Client: This site mixes greasy helical surfaces with charged side chains and an exposed strand. How can a nanobody cover the grease while satisfying the polar groups? The target is tRNA-specific adenosine deaminase-like protein 3 from Steinernema glaseri, possibly just one domain of it.

Target: MSSIREVSRLFEFRTPVPGQFYPTVPRYLRLCLFRDVHNAHELADAVAEGQFHAALIRPELVFDSFHVRYAASKAMDLADSHLMTTWSVTSELVYLLYPHYSVDDALRTFGISGASRNILVAIVDDEGGHGMEEMGALINGRAVPLEELDQLVALDELQEVYALTDDELDLHDYFLSIVILEKLRAKFNALNF

Starting nanobody: QVQLQESGGGLVQAGGSLRLSCAASGSIDNIFYMGWYRQAPGKQRELVAAIPGEGYTLYANSVKGRFTISRDNAANTVYLQMNSLKPEDTAVYYCNVLRVSSGGGILDYWGQGTQVTVSS

Folding the sequences together gives this model.
């Protein structure tokens, strides 16, 4: 038997050195990939109504979980500094995955639709897994290891969203991941400098 | 915590060369990515060059063929050899390091910057 806590992945962002910076606590990101989802139309409606403290992301546009982890790290930094463009750390994470500046377009592009069959769920500060268990109870689908992301990536859509050249798409996966990372970093640097 | 110390900046005539270096110290395990950014007055900070640990380099189009990034993993030091410098290269150059924490989180560190000034 695989529980949501066992299948999902928890990432920990370090605690600042005591006494040298603002007091902070460890921050976390929990990711879980769901496949064979049958109720995305209900979930998309609930997202549009603001019912979740979770990001429900199209995994077809996530080349590497590293990018979601990077976006989450920056969203947490912006939230702690009161510099977010959007209304929550969850929406800010999704906004930072998108290489352009329209919040609505970011959410439409990376967020699930009623036609979605796969969902990557991201929850900030879900150390105990309670939030992910609640999401798993609502999602009519199968929780799978995060490593299955590479089976779902839609390279033609990824190319369009990130304006990748054909030569960039031919790179070894490690290097393509870095190219995409630099697109995210270019946006973040433009927002903060 | 990671501390970054840049050096090698200065004043140089157009056509000249400079070599920047950046040494990372402190909690230097699991450094994923090292690179250089620059910021000219009134402009946004932009990527100059990056070198992940596996022999791939990434350059801004404006510096390709003139700048070379290299990395000494044993010393956790990144270098930027800047040849054929132009006045347009005048900027503060920042070292950047991405580190992956033991928990898999992503940590981003920036140096204080080093001034490069290219006179015409």
């Amino acid at each position: 038997m695989s529980s949501i806590r066992e299948v999902s992945r928890l990432f920990e962002f370090r605690t600042p050195v005591p006494g040298q910076f603002y007091p902070t606590v460890p921050r976390y990101l929990r990711l879980c990939l769901f496949r064979d989802v049958h109720n995305a139309h209900e979930l998309a409606d609930a997202v549009a109504e603001g019912q979740f403290h979770a990001a429900l992301i199209r995994p077809e546009l996530v080349f590497d979980s590293f990018h979601v982890r990077y976006a989450a790290s920056k969203a947490m930094d912006l939230a702690d500094s009161h510099l977010m463009t959007t209304w929550s750390v969850t929406s800010e994470l999704v906004y930072l995955l998108y290489p352009h500046y329209s919040v609505d377009d970011a959410l439409r592009t990376f967020g699930i639709s009623g036609a979605s069959r796969n969902i990557l769920v991201a929850i900030v500060d879900d150390e105990g897994g309670h939030g992910m268990e609640e999401m798993g109870a609502l999602i009519n689908g199968r929780a799978v290891p995060l490593e299955e992301l590479d089976q779902l990536v839609a390279l033609d859509e990824l190319q369009e969203v990130y304006a990748l050249t054909d030569d960039e798409l031919d790179l070894h996966d490690y290097f393509l991941s870095i190219v995409i990372l630099e697109k995210l970093r270019a946006k973040f640097n433009a927002l903060n400098f | 915590q990671v501390q970054l110390q840049e050096s090698g900046g200065g004043l140089v005539q157009a056509g000249g060369s400079l070599r920047l270096s950046c040494a990372a110290s402190g909690s230097i395990d699991n450094i994923f990515y090292m690179g250089w950014y620059r910021q000219a007055p009134g402009k946004q900070r932009e990527l100059v060059a990056a070198i992940p640990g596996e022999g791939y380099t990434l350059y801004a189009n404006s510096v390709k063929g003139r700048f070379t990034i290299s990395r000494d993993n044993a010393a956790n030091t990144v270098y930027l050899q800047m040849n054929s410098l132009k006045p347009e290269d005048t900027a503060v150059y920042y070292c950047n390091v991405l580190r992956v924490s033991s928990g898999g989180g992503i940590l981003d560190y920036w140096g204080q910057g080093t001034q490069v000034t290219v006179s015409s």

Consultant: All structures and binding effects here come from computed predictions, not measurements. Numbering runs sequentially along each chain, without an antibody scheme. Each candidate is built on the best design so far and compared with it.

Client: Take Val100 to Thr in the binder's CDR3, where valine grazes target Phe66 and Arg69. What happens to binding?

Consultant: It likely goes up, so Thr100 is kept. Threonine only brushes Arg69, which explains little. Small adjustments may matter, since binder Phe32, Tyr33 and Tyr37 gain contacts with the target's Tyr174, Ile178 and Arg185, respectively.

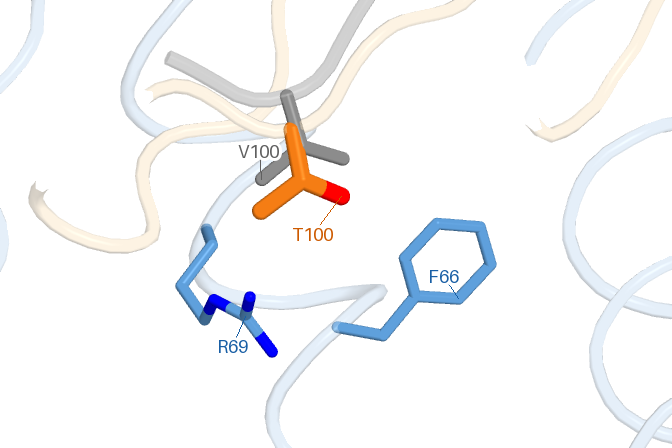
Val100 to Thr near target Phe66 and Arg69, with the old side chain gray, the new one orange and target residues blue. Each close-up shows one of several predicted models, with close polar atoms joined by dashes; the text goes by what most predictions agree on, which may be fewer bonds.

Client: In CDR1, Tyr33 lies against target Ile178 and Glu182, hydrogen-bonding to the latter. Would Tyr33 to Glu bind less well?

Consultant: Yes, less well in the prediction, so it is set aside. Glutamate gives up those contacts and puts a negative charge beside Glu182, probably at a cost in this setting. Binder Asp108 also loses its salt bridge to target Lys74.

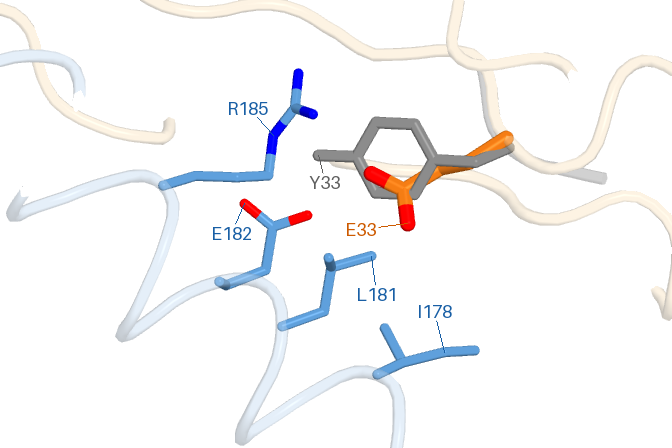
Tyr33 to Glu beside target Ile178, Leu181, Glu182 and Arg185.

Client: Pro52 to Leu in CDR2, with Gly103 to Arg and Leu107 to Glu in CDR3: good idea or bad? Pro52 contacts target Tyr174 and Ile178, Gly103 pairs backbones with Glu12, and Leu107 touches Phe13.

Consultant: Bad idea; predicted binding drops sharply. Arg103 forms a salt bridge with Glu12 but loses the backbone pairing. Leu52 keeps both neighbors without proline's backbone hydrogen bond, and Glu107 leaves Phe13. Those losses may outweigh the bridge, though no single substitution can be blamed.

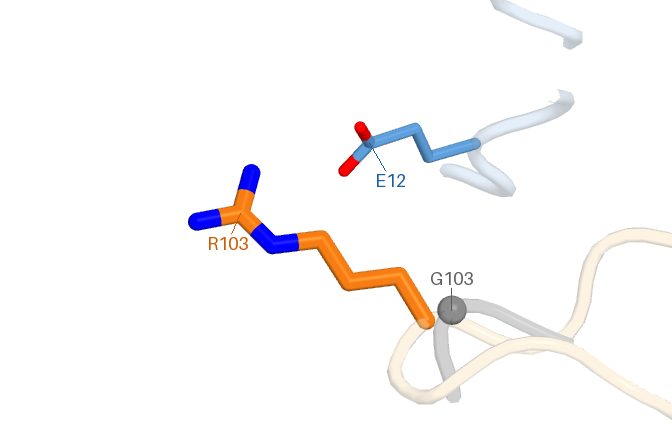
Gly103 to Arg beside target Glu12.

Client: In which direction do Phe32 to Tyr, Tyr33 to Glu and Gly53 to Pro push binding? Phe32 touches target Phe66 and makes a backbone hydrogen bond to Tyr174, Tyr33 contacts Ile178 and Glu182, and Gly53 has no steady partner.

Consultant: Upward, as modelled, and all three carry forward. Tyr32 keeps the old contacts, hydrogen-bonds to Ser177 and nestles against Tyr174, Ile178 and Leu181. Pro53 meets Tyr174, while Glu33 touches Ile178 but still faces Glu182. Since Glu33 alone fared worse, one or both companions probably compensate or change its setting.

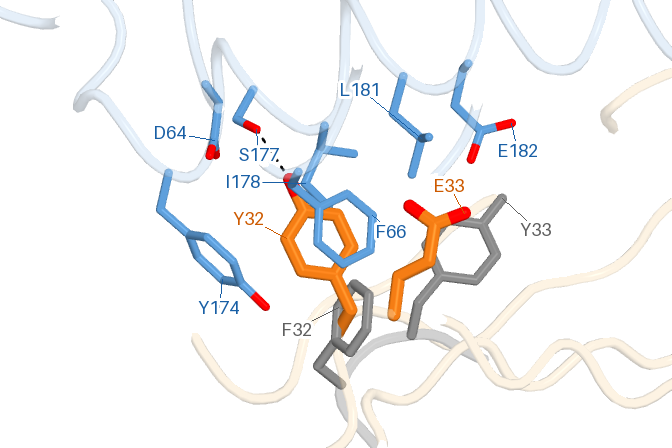
Phe32 to Tyr and Tyr33 to Glu, with target residues including Phe66, Tyr174, Ser177, Ile178 and Glu182.

Client: What happens with Gly103 to Asn alone, where glycine pairs with the backbone of target Glu12?

Consultant: Binding likely stays put, so glycine remains. Asparagine preserves the pairing and adds side-chain contact and a hydrogen bond with Glu12. An exposed hydrogen bond may merely replace one to water.

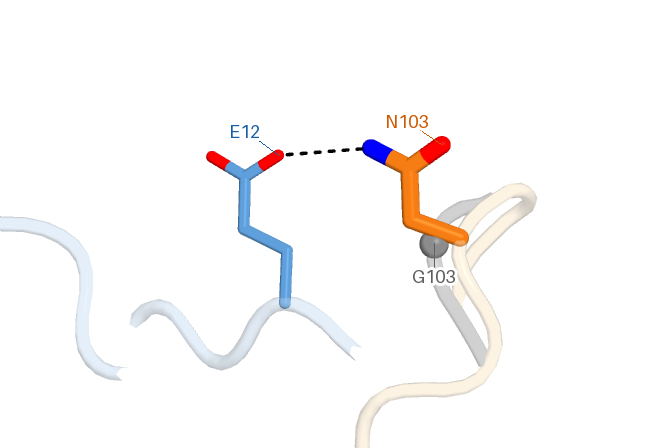
Gly103 to Asn beside target Glu12.

Client: Pro52 now rests on target Tyr174 and Phe175. Would Pro52 to Ser bind less well?

Consultant: No, about as well by prediction, and proline stays. Serine keeps Tyr174 and loses Phe175, suggesting that this particular contact contributes little.

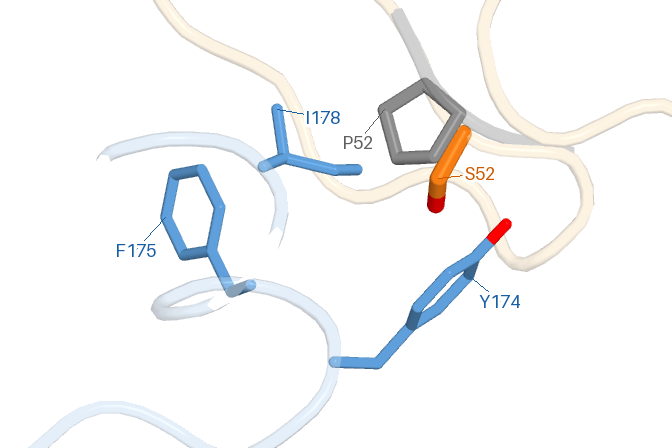
Pro52 to Ser near target Tyr174, Phe175 and Ile178.

Client: Glu33 to Tyr, Pro52 to Leu and Gly103 to Lys: good idea or bad? Glu33 sits by target Ile178 and Glu182, Pro52 by Tyr174 and Phe175, and Gly103 by Glu12.

Consultant: Bad idea; computed affinity falls. Yet Tyr33 adds Leu181 and a hydrogen bond to Glu182, Leu52 adds Ile178, and Lys103 adds a salt bridge to Glu12. The cost may lie elsewhere: binder Gln44 leaves target Ala190 and Phe193, and binder Tyr56 leaves Leu171.

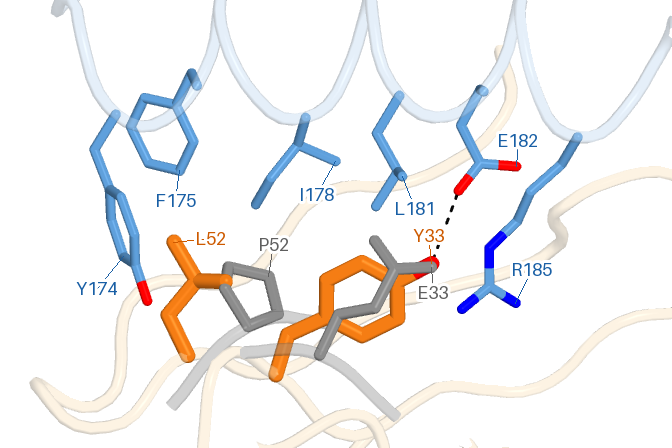
Glu33 to Tyr and Pro52 to Leu, with target Tyr174, Phe175, Ile178, Leu181, Glu182 and Arg185.

Client: Ile106 in CDR3 sits among target Phe13, Phe66, Arg69, Tyr70 and Ser73, while Leu107 skims Arg14. Which way do Ile106 to Leu and Leu107 to Met push binding?

Consultant: Steeply downward, the prediction says. Leu106 retains only Phe66 and Tyr70, and Met107 still just skims Arg14. Isoleucine's branching close to the backbone probably fits this hollow better, although the two substitutions are not separated.

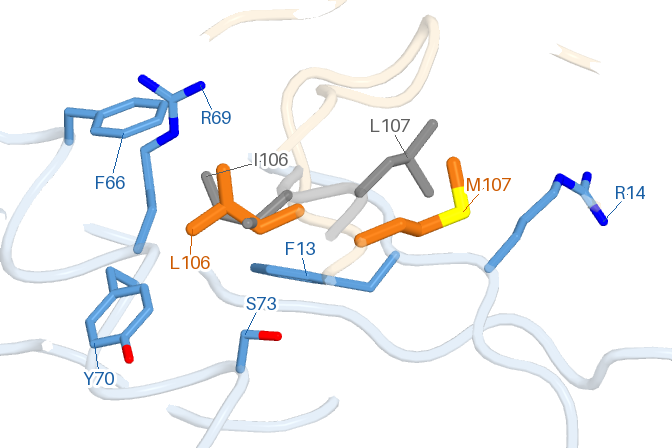
Ile106 to Leu and Leu107 to Met, with target Phe13, Arg14, Phe66, Arg69, Tyr70 and Ser73.

Client: What happens with Asn96 to Phe, Gly103 to Ser and Gly104 to Asn? Asn96 hydrogen-bonds to target Arg185, and the glycine backbones bond to Glu12 and Arg69, respectively.

Consultant: Binding likely goes far down. All three positions lose their hydrogen bonds: Phe96 simply leans on Arg185, and the other two hardly reach Glu12. Binder Tyr32 and Tyr37 lose hydrogen bonds too, suggesting a widely disturbed fit.

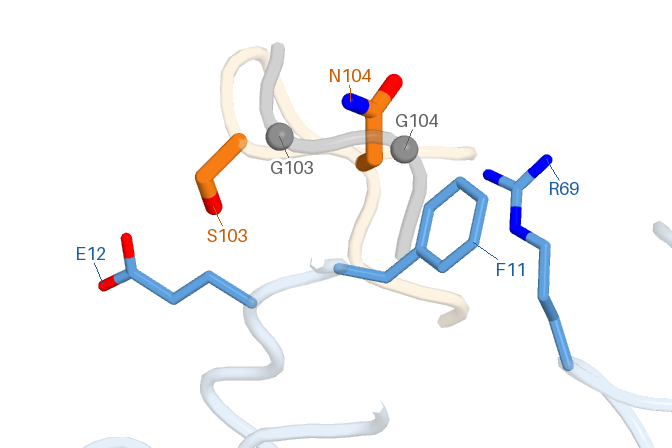
Gly104 to Asn and Gly103 to Ser near target Phe11, Glu12 and Arg69.

Client: Would Glu33 to Asn with Gly105 to Met bind less well? Glu33 neighbors target Ile178 and Glu182, and Gly105 pairs backbones with Glu12.

Consultant: Yes, weaker binding is expected. Asn33 replaces the like-charge contact with a hydrogen bond to Glu182. However, Met105 lies against target Arg14, and both it and binder Gly103 lose their pairing with Glu12. That loss is the likelier cause.

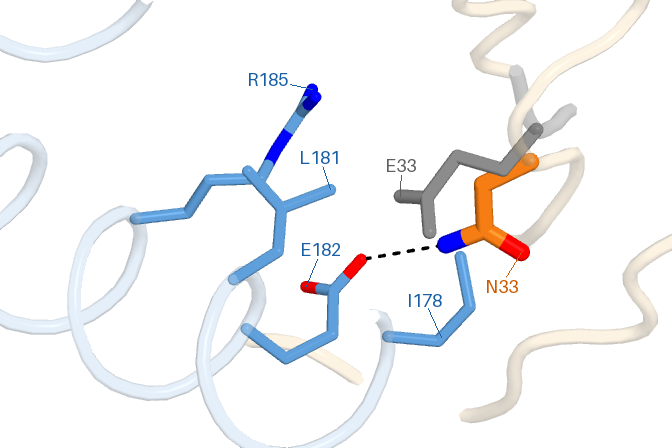
Glu33 to Asn beside target Ile178, Leu181, Glu182 and Arg185.

Client: Gly55 to Asn and Gly105 to Trp: good idea or bad? Gly55 in CDR2 grazes target Phe175, and Gly105 bonds to Glu12's backbone.

Consultant: Bad idea; modelled binding plunges. Asn55 has no steady partner. Trp105 trades Glu12 for Phe13, Arg27, Ser73, Met76 and a hydrogen bond to Arg14's backbone. The nanobody shifts, and its Tyr32 loses Tyr174 and Ser177. The large ring seems to fit only by displacing the binder.

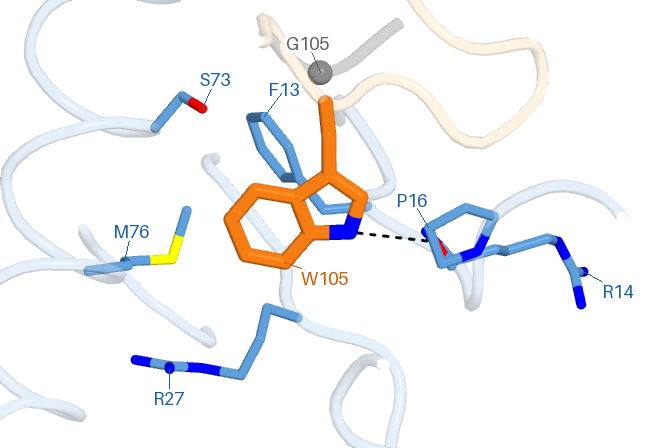
Gly105 to Trp, with the old binder laid onto the new pose, near target Phe13, Arg14, Arg27, Ser73 and Met76.

Client: In which direction do Ile28 to Leu and Gly103 to Lys push binding? Ile28 in CDR1 has no steady target contact, and Gly103 pairs with target Glu12.

Consultant: Upward in the prediction, making this the best design so far. Lys103 preserves the backbone pairing while lying against Glu12 and forming a salt bridge with it. Leu28 has no steady contact either, so lysine is the plausible contributor, though an indirect effect of leucine remains possible.

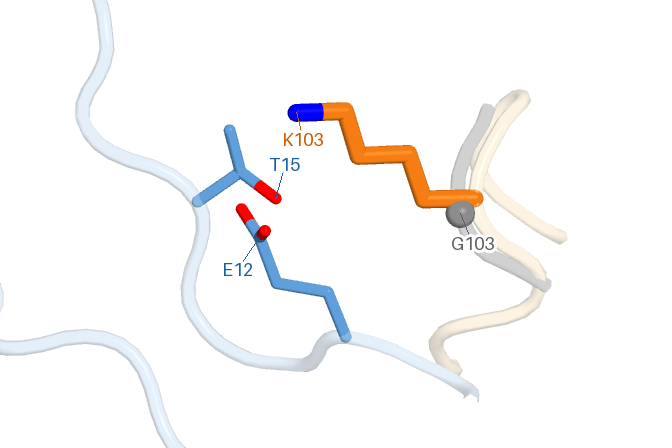
Gly103 to Lys near target Glu12 and Thr15.

Client: What happens with Asn96 to Trp, replacing the hydrogen-bond partner of target Arg185?

Consultant: Binding likely falls a long way. Tryptophan touches Arg185 without that bond, and binder Tyr32 loses its bonds to target Tyr174 and Ser177. As with phenylalanine, a bulky ring here seems to unsettle the interface.

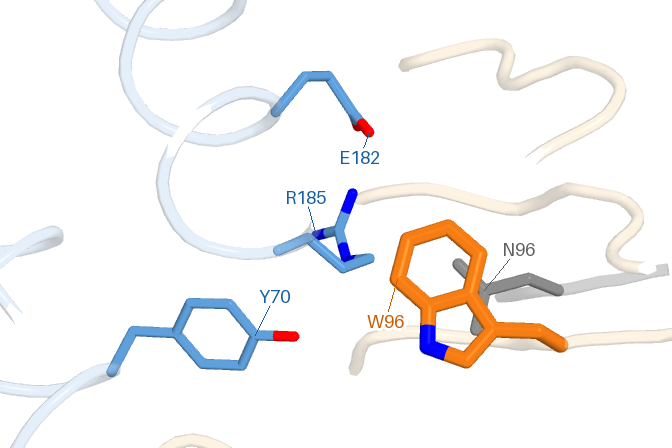
Asn96 to Trp among target Tyr70, Glu182 and Arg185.

Client: Would Tyr32 to Phe, Glu33 to Tyr and Lys103 to Ser bind less well? Tyr32 fills the target patch around Ser177, Glu33 now forms a salt bridge with Arg185, and Lys103 holds Glu12.

Consultant: Yes, far less well, as computed. Phe32 loses Ser177, Ile178 and Leu181. Tyr33 touches the last two and bonds to Glu182, while Ser103 keeps only a hydrogen bond to Glu12's backbone. Both salt bridges vanish, so several losses could contribute.

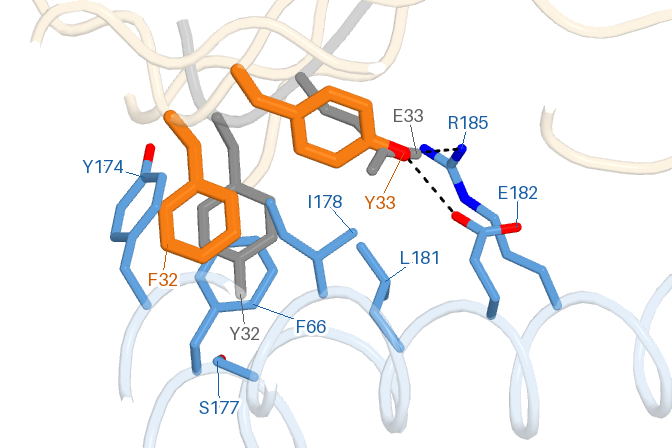
Tyr32 to Phe and Glu33 to Tyr, with target residues including Ser177, Ile178, Leu181, Glu182 and Arg185.

Client: Glu33 to Tyr alone: good idea or bad? Glutamate sits near target Glu182 and bridges to Arg185.

Consultant: Bad idea; predicted affinity drops greatly. Tyrosine touches Ile178 and Leu181 and hydrogen-bonds to both charged residues, but the salt bridge goes. Binder Gln44 and Arg45 also lose target Phe193 and Asn189, respectively. Tyrosine was preferred earlier, so this position apparently depends on its surroundings, perhaps including Tyr32, which already covers Ile178 and Leu181.

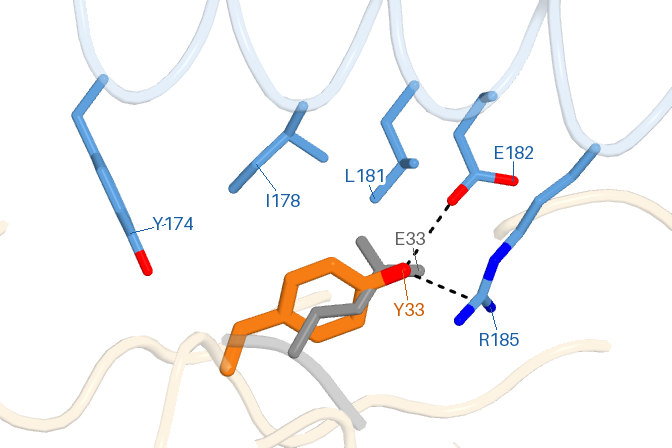
Glu33 to Tyr among target Tyr174, Ile178, Leu181, Glu182 and Arg185.

Client: Which way does Asn96 to Glu push binding, given asparagine's hydrogen bond to target Arg185?

Consultant: Strongly downward, by prediction, despite a new salt bridge to Arg185. Binder Arg45, Tyr56 and Leu58 each lose a contact. Binder Glu33 and Asp108 already pair with Arg185 in the best design so far, so another acid may crowd it. All three replacements here are also larger than asparagine.

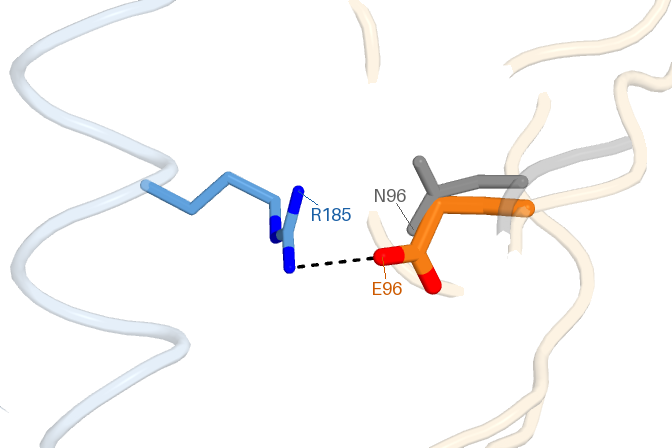
Asn96 to Glu beside target Arg185.

Client: What happens with Glu33 to Tyr plus Lys103 to Ser, which replace salt-bridge partners of target Arg185 and Glu12?

Consultant: Binding likely goes far down. Tyr33 hydrogen-bonds to Glu182 and Arg185, and Ser103 to Glu12's backbone, but neither bridge survives. Tyr33 alone causes a large predicted drop, so serine's share is unclear.

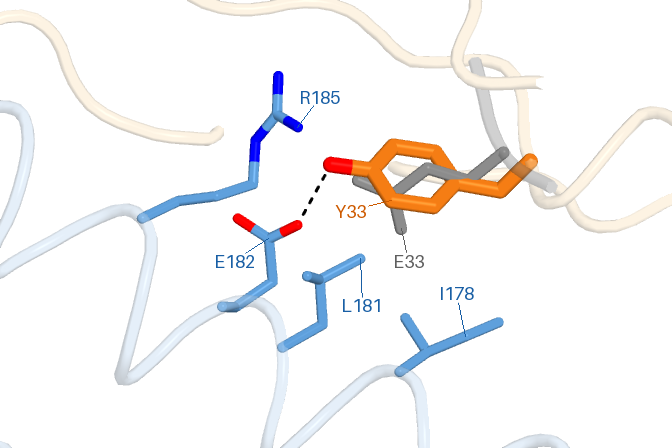
Glu33 to Tyr near target Ile178, Leu181, Glu182 and Arg185.

Client: Would Tyr32 to Trp, Tyr56 to Lys and Ile106 to Val bind less well? Tyr32 bonds to target Ser177, Tyr56 covers Leu171, Phe175 and Val179, and Ile106 fills the hollow between Phe13 and Phe66.

Consultant: Yes, much less well in the prediction. Trp32 keeps the packing but loses the Ser177 hydrogen bond, Lys56 retains only Phe175, and Val106 loses Phe13. Reduced hydrophobic coverage and the missing bond could each matter.

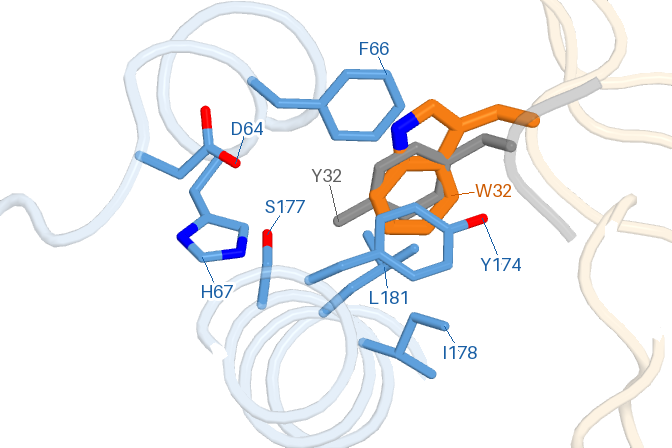
Tyr32 to Trp among target residues including Phe66, Tyr174, Ser177, Ile178 and Leu181.

Client: Which design comes out best overall?

Consultant: The one carrying Ile28 to Leu, Phe32 to Tyr, Tyr33 to Glu, Gly53 to Pro, Val100 to Thr and Gly103 to Lys. It is predicted to bind far better than the start, with a confidently modelled interface.

Final nanobody: QVQLQESGGGLVQAGGSLRLSCAASGSLDNIYEMGWYRQAPGKQRELVAAIPPEGYTLYANSVKGRFTISRDNAANTVYLQMNSLKPEDTAVYYCNVLRTSSKGGILDYWGQGTQVTVSS

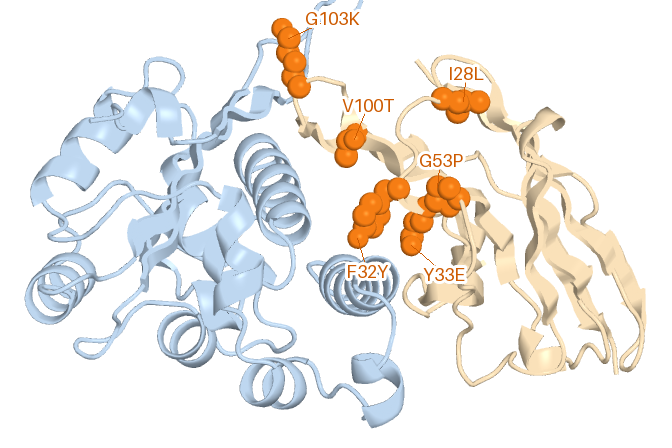
The whole final complex, with the target pale blue, the binder pale orange and side chains that differ from the start as orange spheres.

Client: What does this target want from a binder?

Consultant: The predictions favor fitted hydrophobic side chains on the helices: Tyr32, whose hydroxyl also reaches target Ser177, Tyr56 over Leu171, Phe175 and Val179, and Ile106 beside Phe13 and Phe66. Along the strand, they favor glycines at binder positions 104 and 105, with Lys103 adding charge while preserving the backbone pairing with target Glu12. That evidence comes largely from combined substitutions.

Around target Arg185, they favor small, neutral Asn96, supported by binder Tyr37 and Asp108, plus Glu33 once the neighboring substitutions are present. Binder position 52 tolerates serine. They disfavor bulk at 96 or 105, an acid at 96, and local gains that cost backbone hydrogen bonds or framework contacts elsewhere.